This page follows a 68-residue minibinder modelled against a nitroreductase domain-containing protein from Bacillota. Both the structures and the binding effects described here were computed; nothing was measured in the laboratory.

Target sequence: MKEELAHAAGEQMWIAEAPVVIACCADISWDLLGLPEDDFGLIVNKLRFSEEFIEYLNKYPNRKSVKTLLANPTPLIPAEHMYLVAVSHGLSACFIGFLDVEKANRILRLPENMVCLFLLPVGYPKDDTAPKEKKSAKEITFCETWKG

Starting design: MKIYKEDDGSLVIELEDAEFRIIRDPNSDKVEGIVLRTKPGAPLPDLSEEDLEKVIEIIKEIIDEQEN

Here is the predicted structure of the unmutated complex.
């Protein structure tokens, strides 16, 4: 399983070296399409993005893609908290967003109402000299804003 | 927090706004991965530090078992 997920993550095979990989998933059993006009989620999304854009999304035929996009941030909050707690316990972790979502869903055999949006490999640091260097150059690259 | 096992050996840690499911390979009985799922209708999932501490301790035990 870990090797297959690493392949789905753009061939990042170092992911498979972690003893544990957490698949950060969202439930997409809901859809904005067909909600009543007073639904709070619909109101919030129309305010955040515009009524015109929400109408466009509601006409888009691939409903799973729309629901996946709108659900994208929800698993990140608990995953980030898990990252921080893991580090405080002497573990190391890194977020992986470069992921073929459809392939990850098949590998994990997720039901239709769930999608895997991120991976979080977790393990013990292996280098005693650098707890902050413990985040590999790859991990630091993923966690920092770059590009002049 | 509720912790229970399913018939296939999976361990489920159920929290108020999220669920962790520990998946085991049926052939090797090793942990294959952990699925974190946010529950529907919770736009900003709220997990207590105490619950996350317990989940991390379980993950550490899994890591320790797997490195043997």
């Amino acid at each position: 399983m870990k090797e297959e997920l690493a392949h789905a993550a753009g061939e990042q095979m170092w992911i498979a070296e972690a003893p544990v990989v957490i698949a950060c998933c969202a439930d997409i059993s809901w859809d904005l399409l067909g909600l009543p006009e007073d639904d709070f989620g619909l109101i919030v999304n129309k305010l955040r993005f515009s009524e015109e854009f929400i109408e466009y999304l509601n006409k888009y035929p691939n409903r799973k893609s729309v629901k996946t996009l709108l659900a994208n941030p929800t698993p990140l909050i608990p995953a980030e908290h898990m990252y921080l707690v893991a580090v405080s316990h002497g573990l190391s972790a890194c977020f992986i967003g470069f992921l073929d979502v459809e392939k990850a869903n098949r590998i994990l055999r997720l039901p239709e109402n769930m999608v895997c949006l991120f991976l979080l490999p977790v393990g013990y640091p292996k280098d005693d000299t650098a707890p902050k260097e413990k985040k590999s150059a790859k991990e630091i690259t993923f966690c920092e804003t770059w590009k002049g | 927090m509720k912790i229970y096992k399913e018939d296939d050996g999976s361990l489920v840690i159920e929290l108020e706004d999220a669920e962790f499911r520990i998946i085991r390979d049926p052939n090797s009985d090793k942990v294959e991965g952990i699925v974190l799922r946010t529950k529907p209708g919770a736009p900003l999932p709220d997990l207590s530090e105490e619950d996350l501490e317990k989940v991390i301790e379980i993950i550490k035990e899994i890591i320790d078992e797997q490195e043997n």

In the starting model, the binder met the target in three places. Its strand, residues 34 to 38, ran beside the target strand around Val20 to Asp27 and formed backbone hydrogen bonds with Ala23 and Cys25. Next to that strand, the binder's Arg37 made a salt bridge with the target's Asp27. A loop, residues 40 to 47, rested near the target's Ile77 and Pro78. Finally, a helix lay against the target helix that carries His81, Val85 and His89, with the binder's Leu52, Glu53, Ile56 and Lys60 facing it, and Ile63 and Asp64 reaching the target's Tyr124.

Each trial changed two or three residues of the template, the best design so far. A variant became the new template only if its predicted affinity was higher.

## Trial 1: Pro40→Arg and Glu53→Trp

The first trial paired a loop substitution, Pro40→Arg, with a helix substitution, Glu53→Trp. Predicted affinity was essentially unchanged, so the template stayed. Pro40 had packed against the target's Asp27; Arg40 left it and only grazed Trp30 and Thr74. Glu53 had packed on Val85 and His89 of the target and hydrogen-bonded to His89. Trp53 kept all of this and added Ser88. The large aromatic ring probably made up for the lost carboxylate, though the pair was not separated.

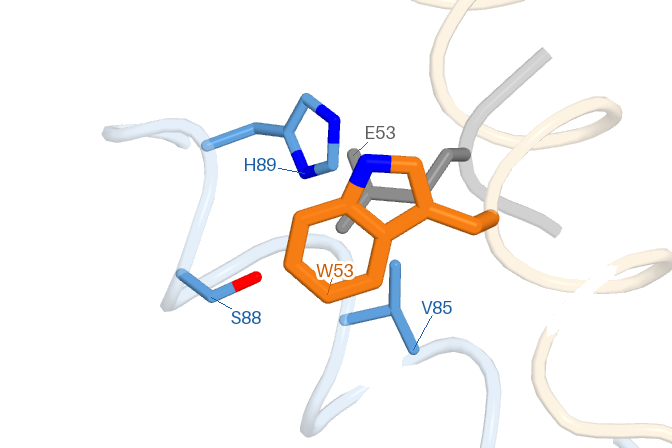
Close-up of Glu53→Trp with the target's Val85, Ser88 and His89; the old side chain is gray, the new one orange and the target's residues blue. The close-ups each come from a single predicted structure, whose polar contacts are dashed; some don't hold up in repeat predictions, and the text doesn't count them.

## Trial 2: Glu32→Gln and Leu47→Phe

Here Glu32→Gln, at the start of the binder's strand region, was joined by Leu47→Phe in the loop. Predicted affinity was lower, and the template was kept. Neither contact changed much: residue 32 still packed on the target's Met1, and residue 47 on its Pro78. The glutamine removed a negative charge close to the target's Lys2, which may have mattered, but the contacts alone do not settle it.

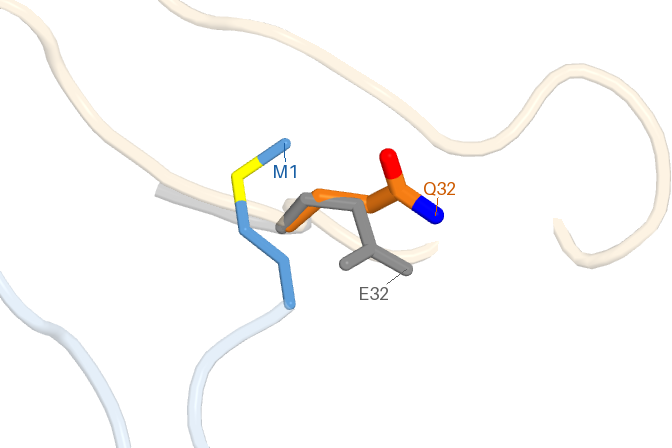
Close-up of Glu32→Gln beside the target's Met1.

## Trial 3: Thr38→Ile and Val55→Ile

Thr38→Ile fell on the binder's strand and Val55→Ile on its helix. The result was a higher predicted affinity, and this variant became the template. Thr38 had packed on the target's Thr74, Pro75 and Pro78 while its backbone bonded to Cys25. Ile38 kept those contacts and gained a backbone hydrogen bond with Asp27. A greasier side chain probably suits the two prolines better. Residue 55 hardly met the target in either form, so its share is unclear.

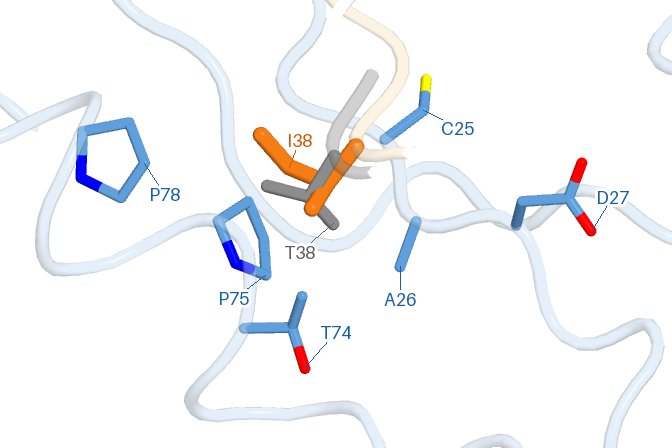
Close-up of Thr38→Ile with the target's Cys25, Ala26, Asp27, Thr74, Pro75 and Pro78.

## Trial 4: Val35→Ala, Lys39→Val and Glu67→Lys

This trial combined Val35→Ala on the strand, Lys39→Val just after it and Glu67→Lys near the binder's end. Predicted affinity was far lower, and the template remained. All three original side chains had made only light contact. Ala35 no longer reached the target's Met114, and Val39 lost its touch on Asp27. The neighbouring Arg37 also lost its salt bridge with Asp27. Losing that pairing of opposite charges may account for part of the drop, but no single substitution can be blamed.

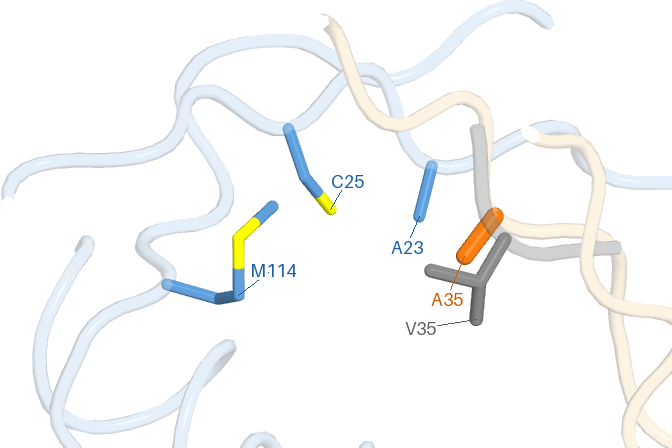
Close-up of Val35→Ala with the target's Ala23, Cys25 and Met114.

## Trial 5: Ile34→Ser, Leu36→Asp and Ile38→His

Three strand residues changed together: Ile34→Ser, Leu36→Asp and Ile38→His. Predicted affinity fell a long way, leaving the template in place. In the template, Ile34 packed on the target's Val20 and Ile22, Leu36 on Cys24, and Ile38 on Thr74, Pro75 and Pro78. The variant could not be placed on the target with any confidence, so its new contacts cannot be read. Replacing three greasy side chains with polar ones probably weakened this largely nonpolar contact.

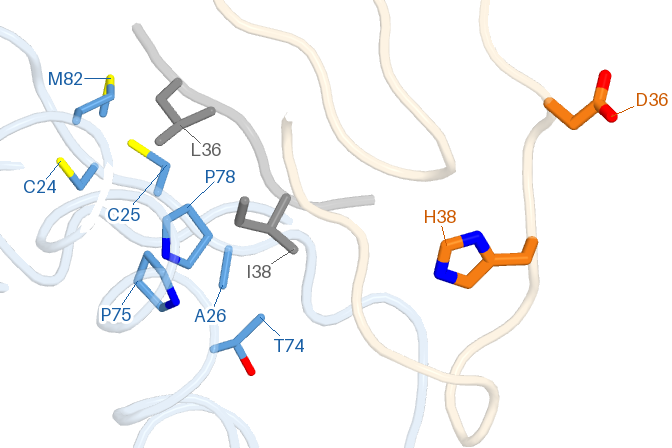
Close-up of Ile38→His and Leu36→Asp, with the variant laid onto the earlier design's pose, near the target's Cys24, Cys25, Ala26, Thr74, Pro75, Pro78 and Met82.

## Trial 6: Pro40→Asp and Glu67→Val

With Pro40→Asp in the loop and Glu67→Val near the end of the chain, predicted affinity stayed about level, and the template did not change. Pro40 had packed on the target's Asp27 and Trp30, and Asp40 did the same. That put two negative charges close together, which would normally be unfavorable. Val67 kept a light touch on Pro19 but lost the one on Tyr124. The contacts do not explain why the charge clash carried no visible cost.

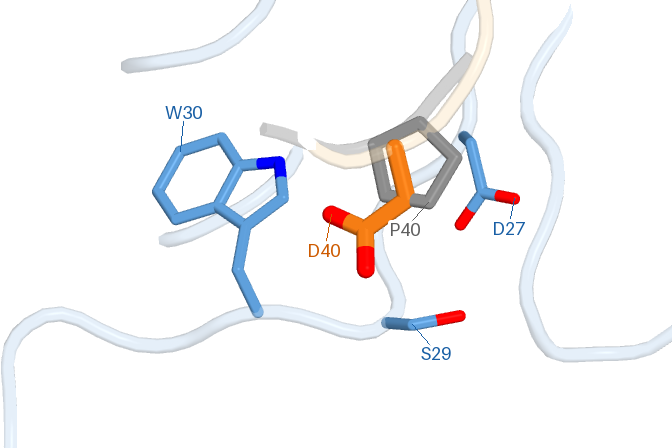
Close-up of Pro40→Asp with the target's Asp27, Ser29 and Trp30.

## Trial 7: Ile38→Phe and Lys60→Ala

Ile38→Phe on the strand and Lys60→Ala on the helix gave a lower predicted affinity, so the template was retained. Phe38 still packed on the target's Thr74, Pro75 and Pro78, but the backbone hydrogen bonds with Cys25 and Asp27 were gone. Lys60 had used its side chain to bond to the backbone of the target's His89, which alanine cannot do. Either loss could have contributed.

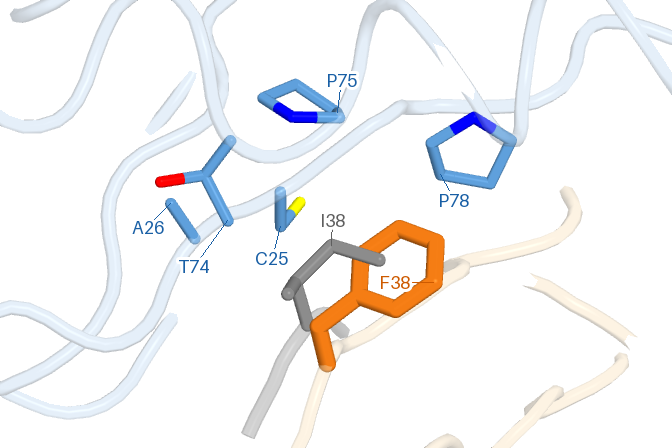
Close-up of Ile38→Phe with the target's Cys25, Ala26, Thr74, Pro75 and Pro78.

## Trial 8: Ile38→Leu, Pro40→Ser and Leu52→Asp

The substitutions were Ile38→Leu on the strand, Pro40→Ser in the loop and Leu52→Asp on the helix. Predicted affinity was much lower, and the template stood. Leu38 packed on the same three target residues as Ile38 but without its backbone hydrogen bonds. Ser40 lost Trp30 and only brushed Asp27. Asp52 kept Val85 but lost His81. A charged group is a poor match for the greasy Val85, a likely but unisolated part of the loss.

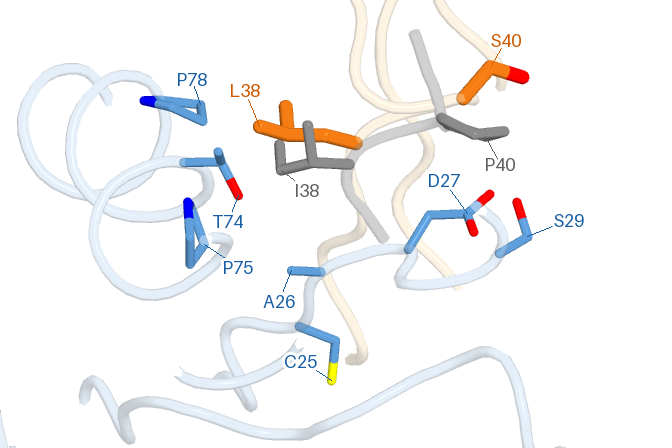
Close-up of Ile38→Leu and Pro40→Ser with the target's Cys25, Ala26, Asp27, Ser29, Thr74, Pro75 and Pro78.

## Trial 9: Asp29→Gly, Gly33→Met and Leu44→Phe

Asp29→Gly, Gly33→Met and Leu44→Phe were made together. Predicted affinity was higher, and the variant became the template. Gly33 had barely met the target's Val21; Met33 packed on Met1, Leu5 and Val21. Nearby, the binder's Glu32 moved from Met1 to Lys2 and gained a backbone hydrogen bond with Val21. Residue 29 had no steady contact before or after, and residue 44 only grazed Ile77 in both forms. The new greasy side chain at 33 is the clearest candidate for the gain, though it was not tested alone.

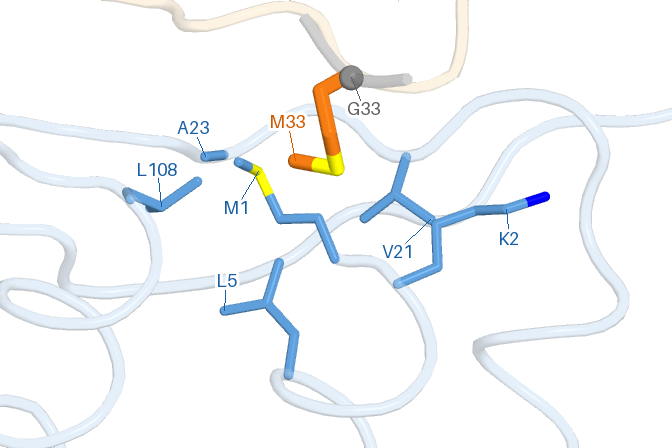
Close-up of Gly33→Met with the target's Met1, Lys2, Leu5, Val21, Ala23 and Leu108.

## Trial 10: Ile34→Ser, Glu53→Val and Ile63→Tyr

This set joined Ile34→Ser on the strand to Glu53→Val and Ile63→Tyr on the helix. Predicted affinity dropped sharply, and the template was unchanged. Ser34 kept its backbone hydrogen bonds with the target's Val21 and Ala23 but no longer packed on Val20. Val53 still packed on Val85 and now on His89, yet lost the hydrogen bond to His89. Tyr63 also gave up Val20. The small, polar serine probably covered the greasy target strand less well, but the three effects remain mixed.

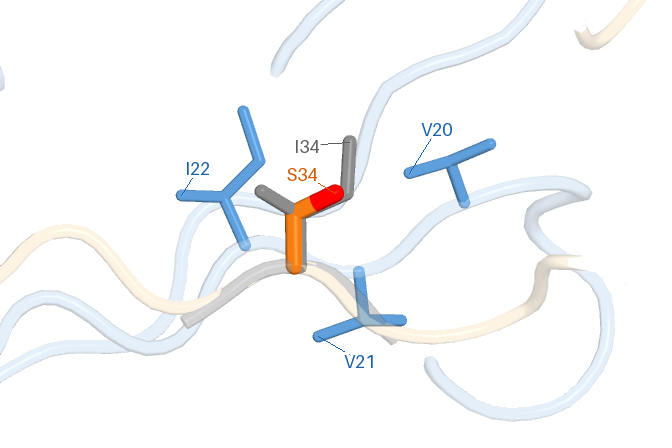
Close-up of Ile34→Ser with the target's Val20, Val21 and Ile22.

## Trial 11: Met33→Leu and Ile59→Arg

Met33→Leu on the strand came with Ile59→Arg on the helix. The outcome was a far lower predicted affinity, with no change of template. Met33 had packed on the target's Met1, Leu5 and Val21, while Ile59 lightly touched Ile22 and Val122. No trustworthy placement emerged for the variant, so its contacts are unknown. Since leucine is also greasy, the charged arginine near nonpolar residues is the likelier problem, but this was not isolated.

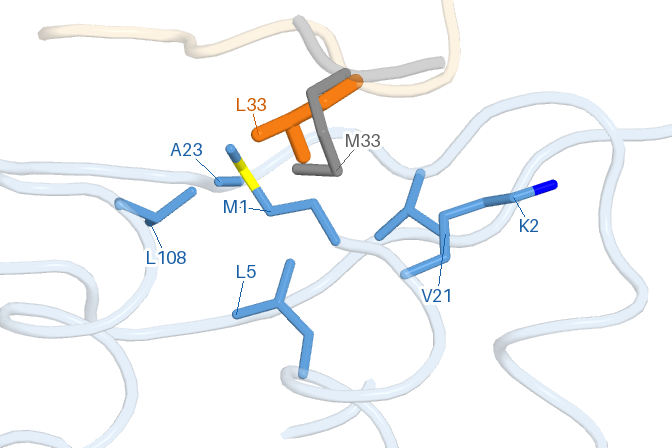
Close-up of Met33→Leu with the target's Met1, Lys2, Leu5, Val21, Ala23 and Leu108.

## Trial 12: Pro45→Val and Ser48→Glu

Two loop substitutions, Pro45→Val and Ser48→Glu, raised predicted affinity, and the variant was taken as the template. Pro45 had packed on the target's Thr74 and Pro78, whereas Val45 touched them, and Ile77, only lightly. Residue 48 had no steady contact in either form. The gain appeared next door: the binder's Asp46 now packed on Ile77 and His81 and hydrogen-bonded to His81. A small shift of the loop may explain this, but the roles of the two substitutions cannot be divided.

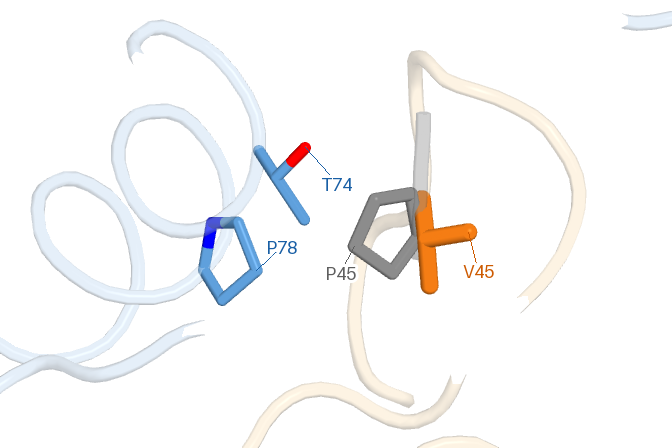
Close-up of Pro45→Val with the target's Thr74 and Pro78.

## Trial 13: Val35→Ala and Val45→His

Val35→Ala on the strand and Val45→His in the loop lowered predicted affinity; the template was kept. Val35 had lightly touched the target's Ala23, Cys25, Leu110 and Met114, and Ala35 kept only Ala23. His45 lost its touch on Thr74. The binder's Ile34 also stopped packing on Ile22. The smaller alanine probably left the strand less well covered, though histidine may have added to the loss.

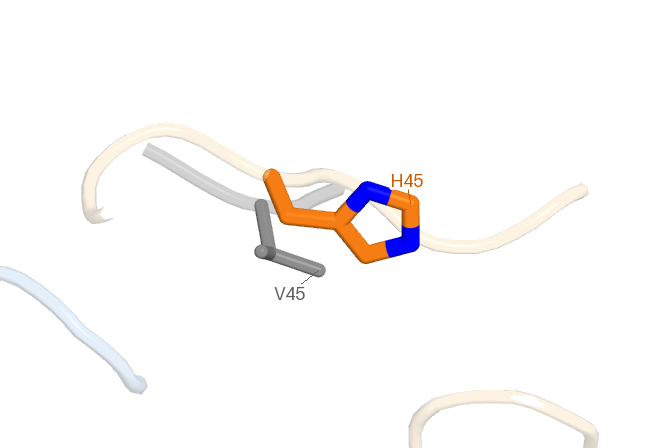
Close-up of Val45→His, where no target residue is close enough to be drawn.

## Trial 14: Met33→Ala and Leu52→Ile

For Met33→Ala on the strand with Leu52→Ile on the helix, predicted affinity was about the same, and the template stayed. Ala33 lost the packing on the target's Met1, Leu5 and Val21, and Glu32 lost both Lys2 and its backbone bond with Val21. Ile52 packed on His81, Met82 and Val85 just as Leu52 had. New packing by the binder's Ile59 on Val20 and Ile63 on Val122 may have offset the losses.

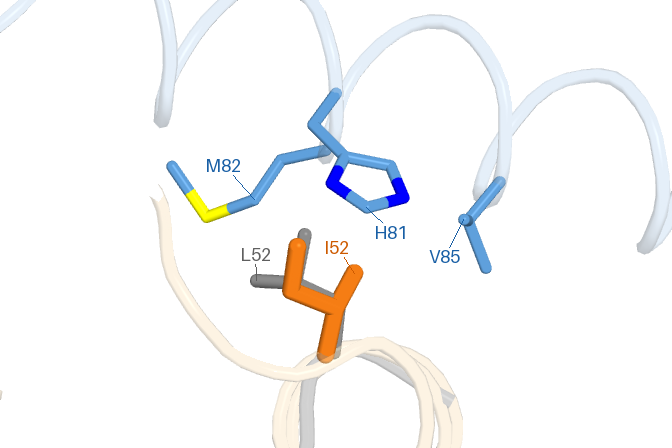
Close-up of Leu52→Ile with the target's His81, Met82 and Val85.

## Trial 15: Leu47→Met and Glu53→Lys

Leu47→Met in the loop and Glu53→Lys on the helix led to a lower predicted affinity, and the template held. Met47 still packed on the target's Pro78 but lost the backbone hydrogen bond to His81. Lys53 kept His89 in packing only, without the hydrogen bond, and left Val85. Asp46 also lost its packing on Ile77 and His81. The lost hydrogen bonds are a plausible cause, with no way to rank them.

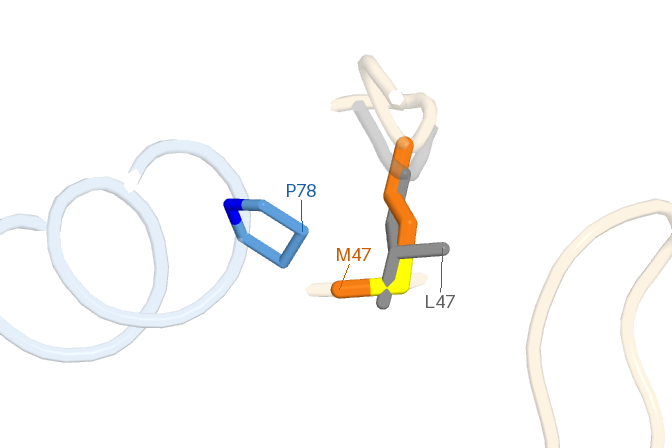
Close-up of Leu47→Met beside the target's Pro78.

## Trial 16: Glu32→His and Ile63→Pro

Glu32→His was combined with Ile63→Pro on the helix. Predicted affinity was lower, so the template remained. His32 kept the backbone bond with the target's Val21 but no longer packed on Lys2. Ile63 had packed on Pro19, Val20 and Tyr124; Pro63 made no steady contact, and the binder's Asp64 lost its hydrogen bond to Tyr124. Proline tends to disrupt helices, which probably hurt here.

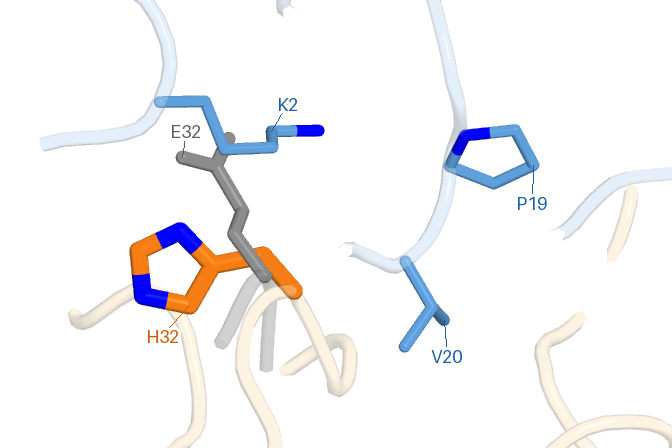
Close-up of Glu32→His with the target's Lys2, Pro19 and Val20.

## Trial 17: Pro40→Lys and Ile56→Trp

Pro40→Lys in the loop and Ile56→Trp on the helix also reduced predicted affinity, and the template was not replaced. Trp56 kept the target's Val85, Ala86 and His89, and added Leu91 and a hydrogen bond to His89. Lys40, however, left Asp27, and Glu32 lost Lys2 and its backbone bond with Val21. The contacts give no clear reason for the net loss; the bulky tryptophan may have disturbed the fit elsewhere.

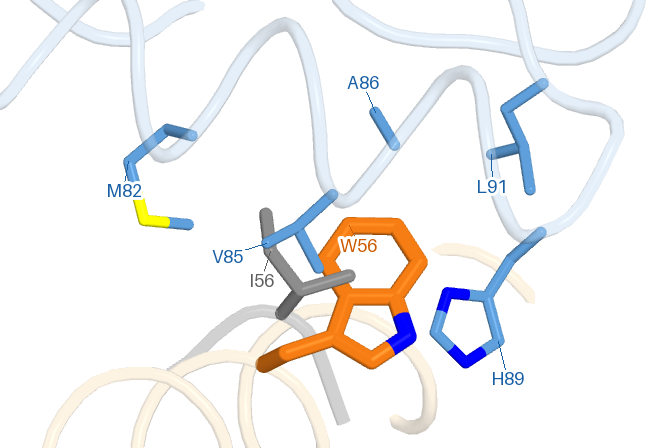
Close-up of Ile56→Trp with the target's Met82, Val85, Ala86, His89 and Leu91.

## Trial 18: Glu32→Leu and Ile34→Phe

Glu32→Leu and Ile34→Phe, close together on the binder, gave a lower predicted affinity, and the template stayed as it was. Phe34 kept Ile34's packing on the target's Val20 and Ile22 and both backbone hydrogen bonds. Leu32 only grazed Lys2 and lost the backbone bond with Val21. Leucine has no charge to offer a lysine, a likely part of the loss.

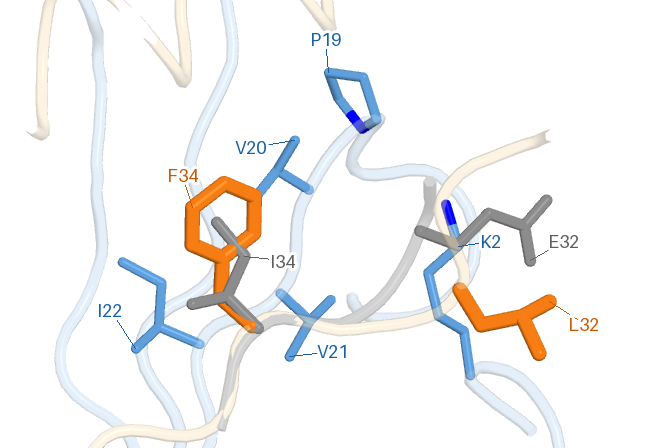
Close-up of Ile34→Phe and Glu32→Leu with the target's Lys2, Pro19, Val20, Val21 and Ile22.

## The final design

The best design was the template set in trial 12. It carried Asp29→Gly, Gly33→Met, Thr38→Ile, Leu44→Phe, Pro45→Val, Ser48→Glu and Val55→Ile, and its predicted affinity was far higher than that of the starting design.

Final design: MKIYKEDDGSLVIELEDAEFRIIRDPNSGKVEMIVLRIKPGAPFVDLEEEDLEKIIEIIKEIIDEQEN

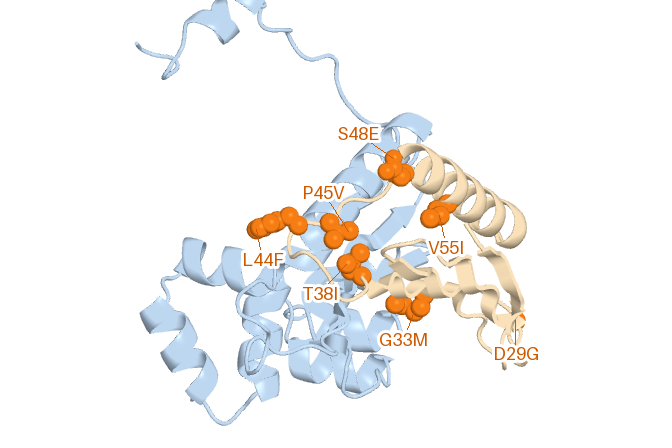
The whole final complex, with the target pale blue, the binder pale orange and the side chains that differ from the start shown as orange spheres.

## What this target wants from a binder

The predictions favor a strand that pairs with the target's Val21 to Asp27 and shows it greasy side chains. Ile34 was best left alone: every set that replaced it, with serine or phenylalanine, did worse. Position 38 favored isoleucine. Phenylalanine and leucine packed on the same residues but lost the backbone hydrogen bonds, and both came in sets that did worse. Val35 should probably not shrink to alanine. At 33, methionine arrived with a gain, yet alanine alongside Leu52→Ile cost nothing, so its value is uncertain.

Glu32, near the target's Lys2, appears worth keeping, since glutamine, histidine and leucine all came in weaker sets. On the helix, the predictions favor a greasy residue at 52, where leucine and isoleucine looked alike, and isoleucine at 56 and 63. Lys60 and Glu53 offer hydrogen bonds to His89, although tryptophan at 53 also appeared acceptable. In the loop, Leu47 seems a sound choice, and Asp46 can reach His81. Position 40 looked tolerant, with arginine and aspartate both neutral in their sets.

What to avoid is polar or charged side chains on the greasy faces of the strand and helix, proline within the helix, and extra bulk added only for more contacts. Most substitutions were tested in groups, so these are leanings to test one at a time.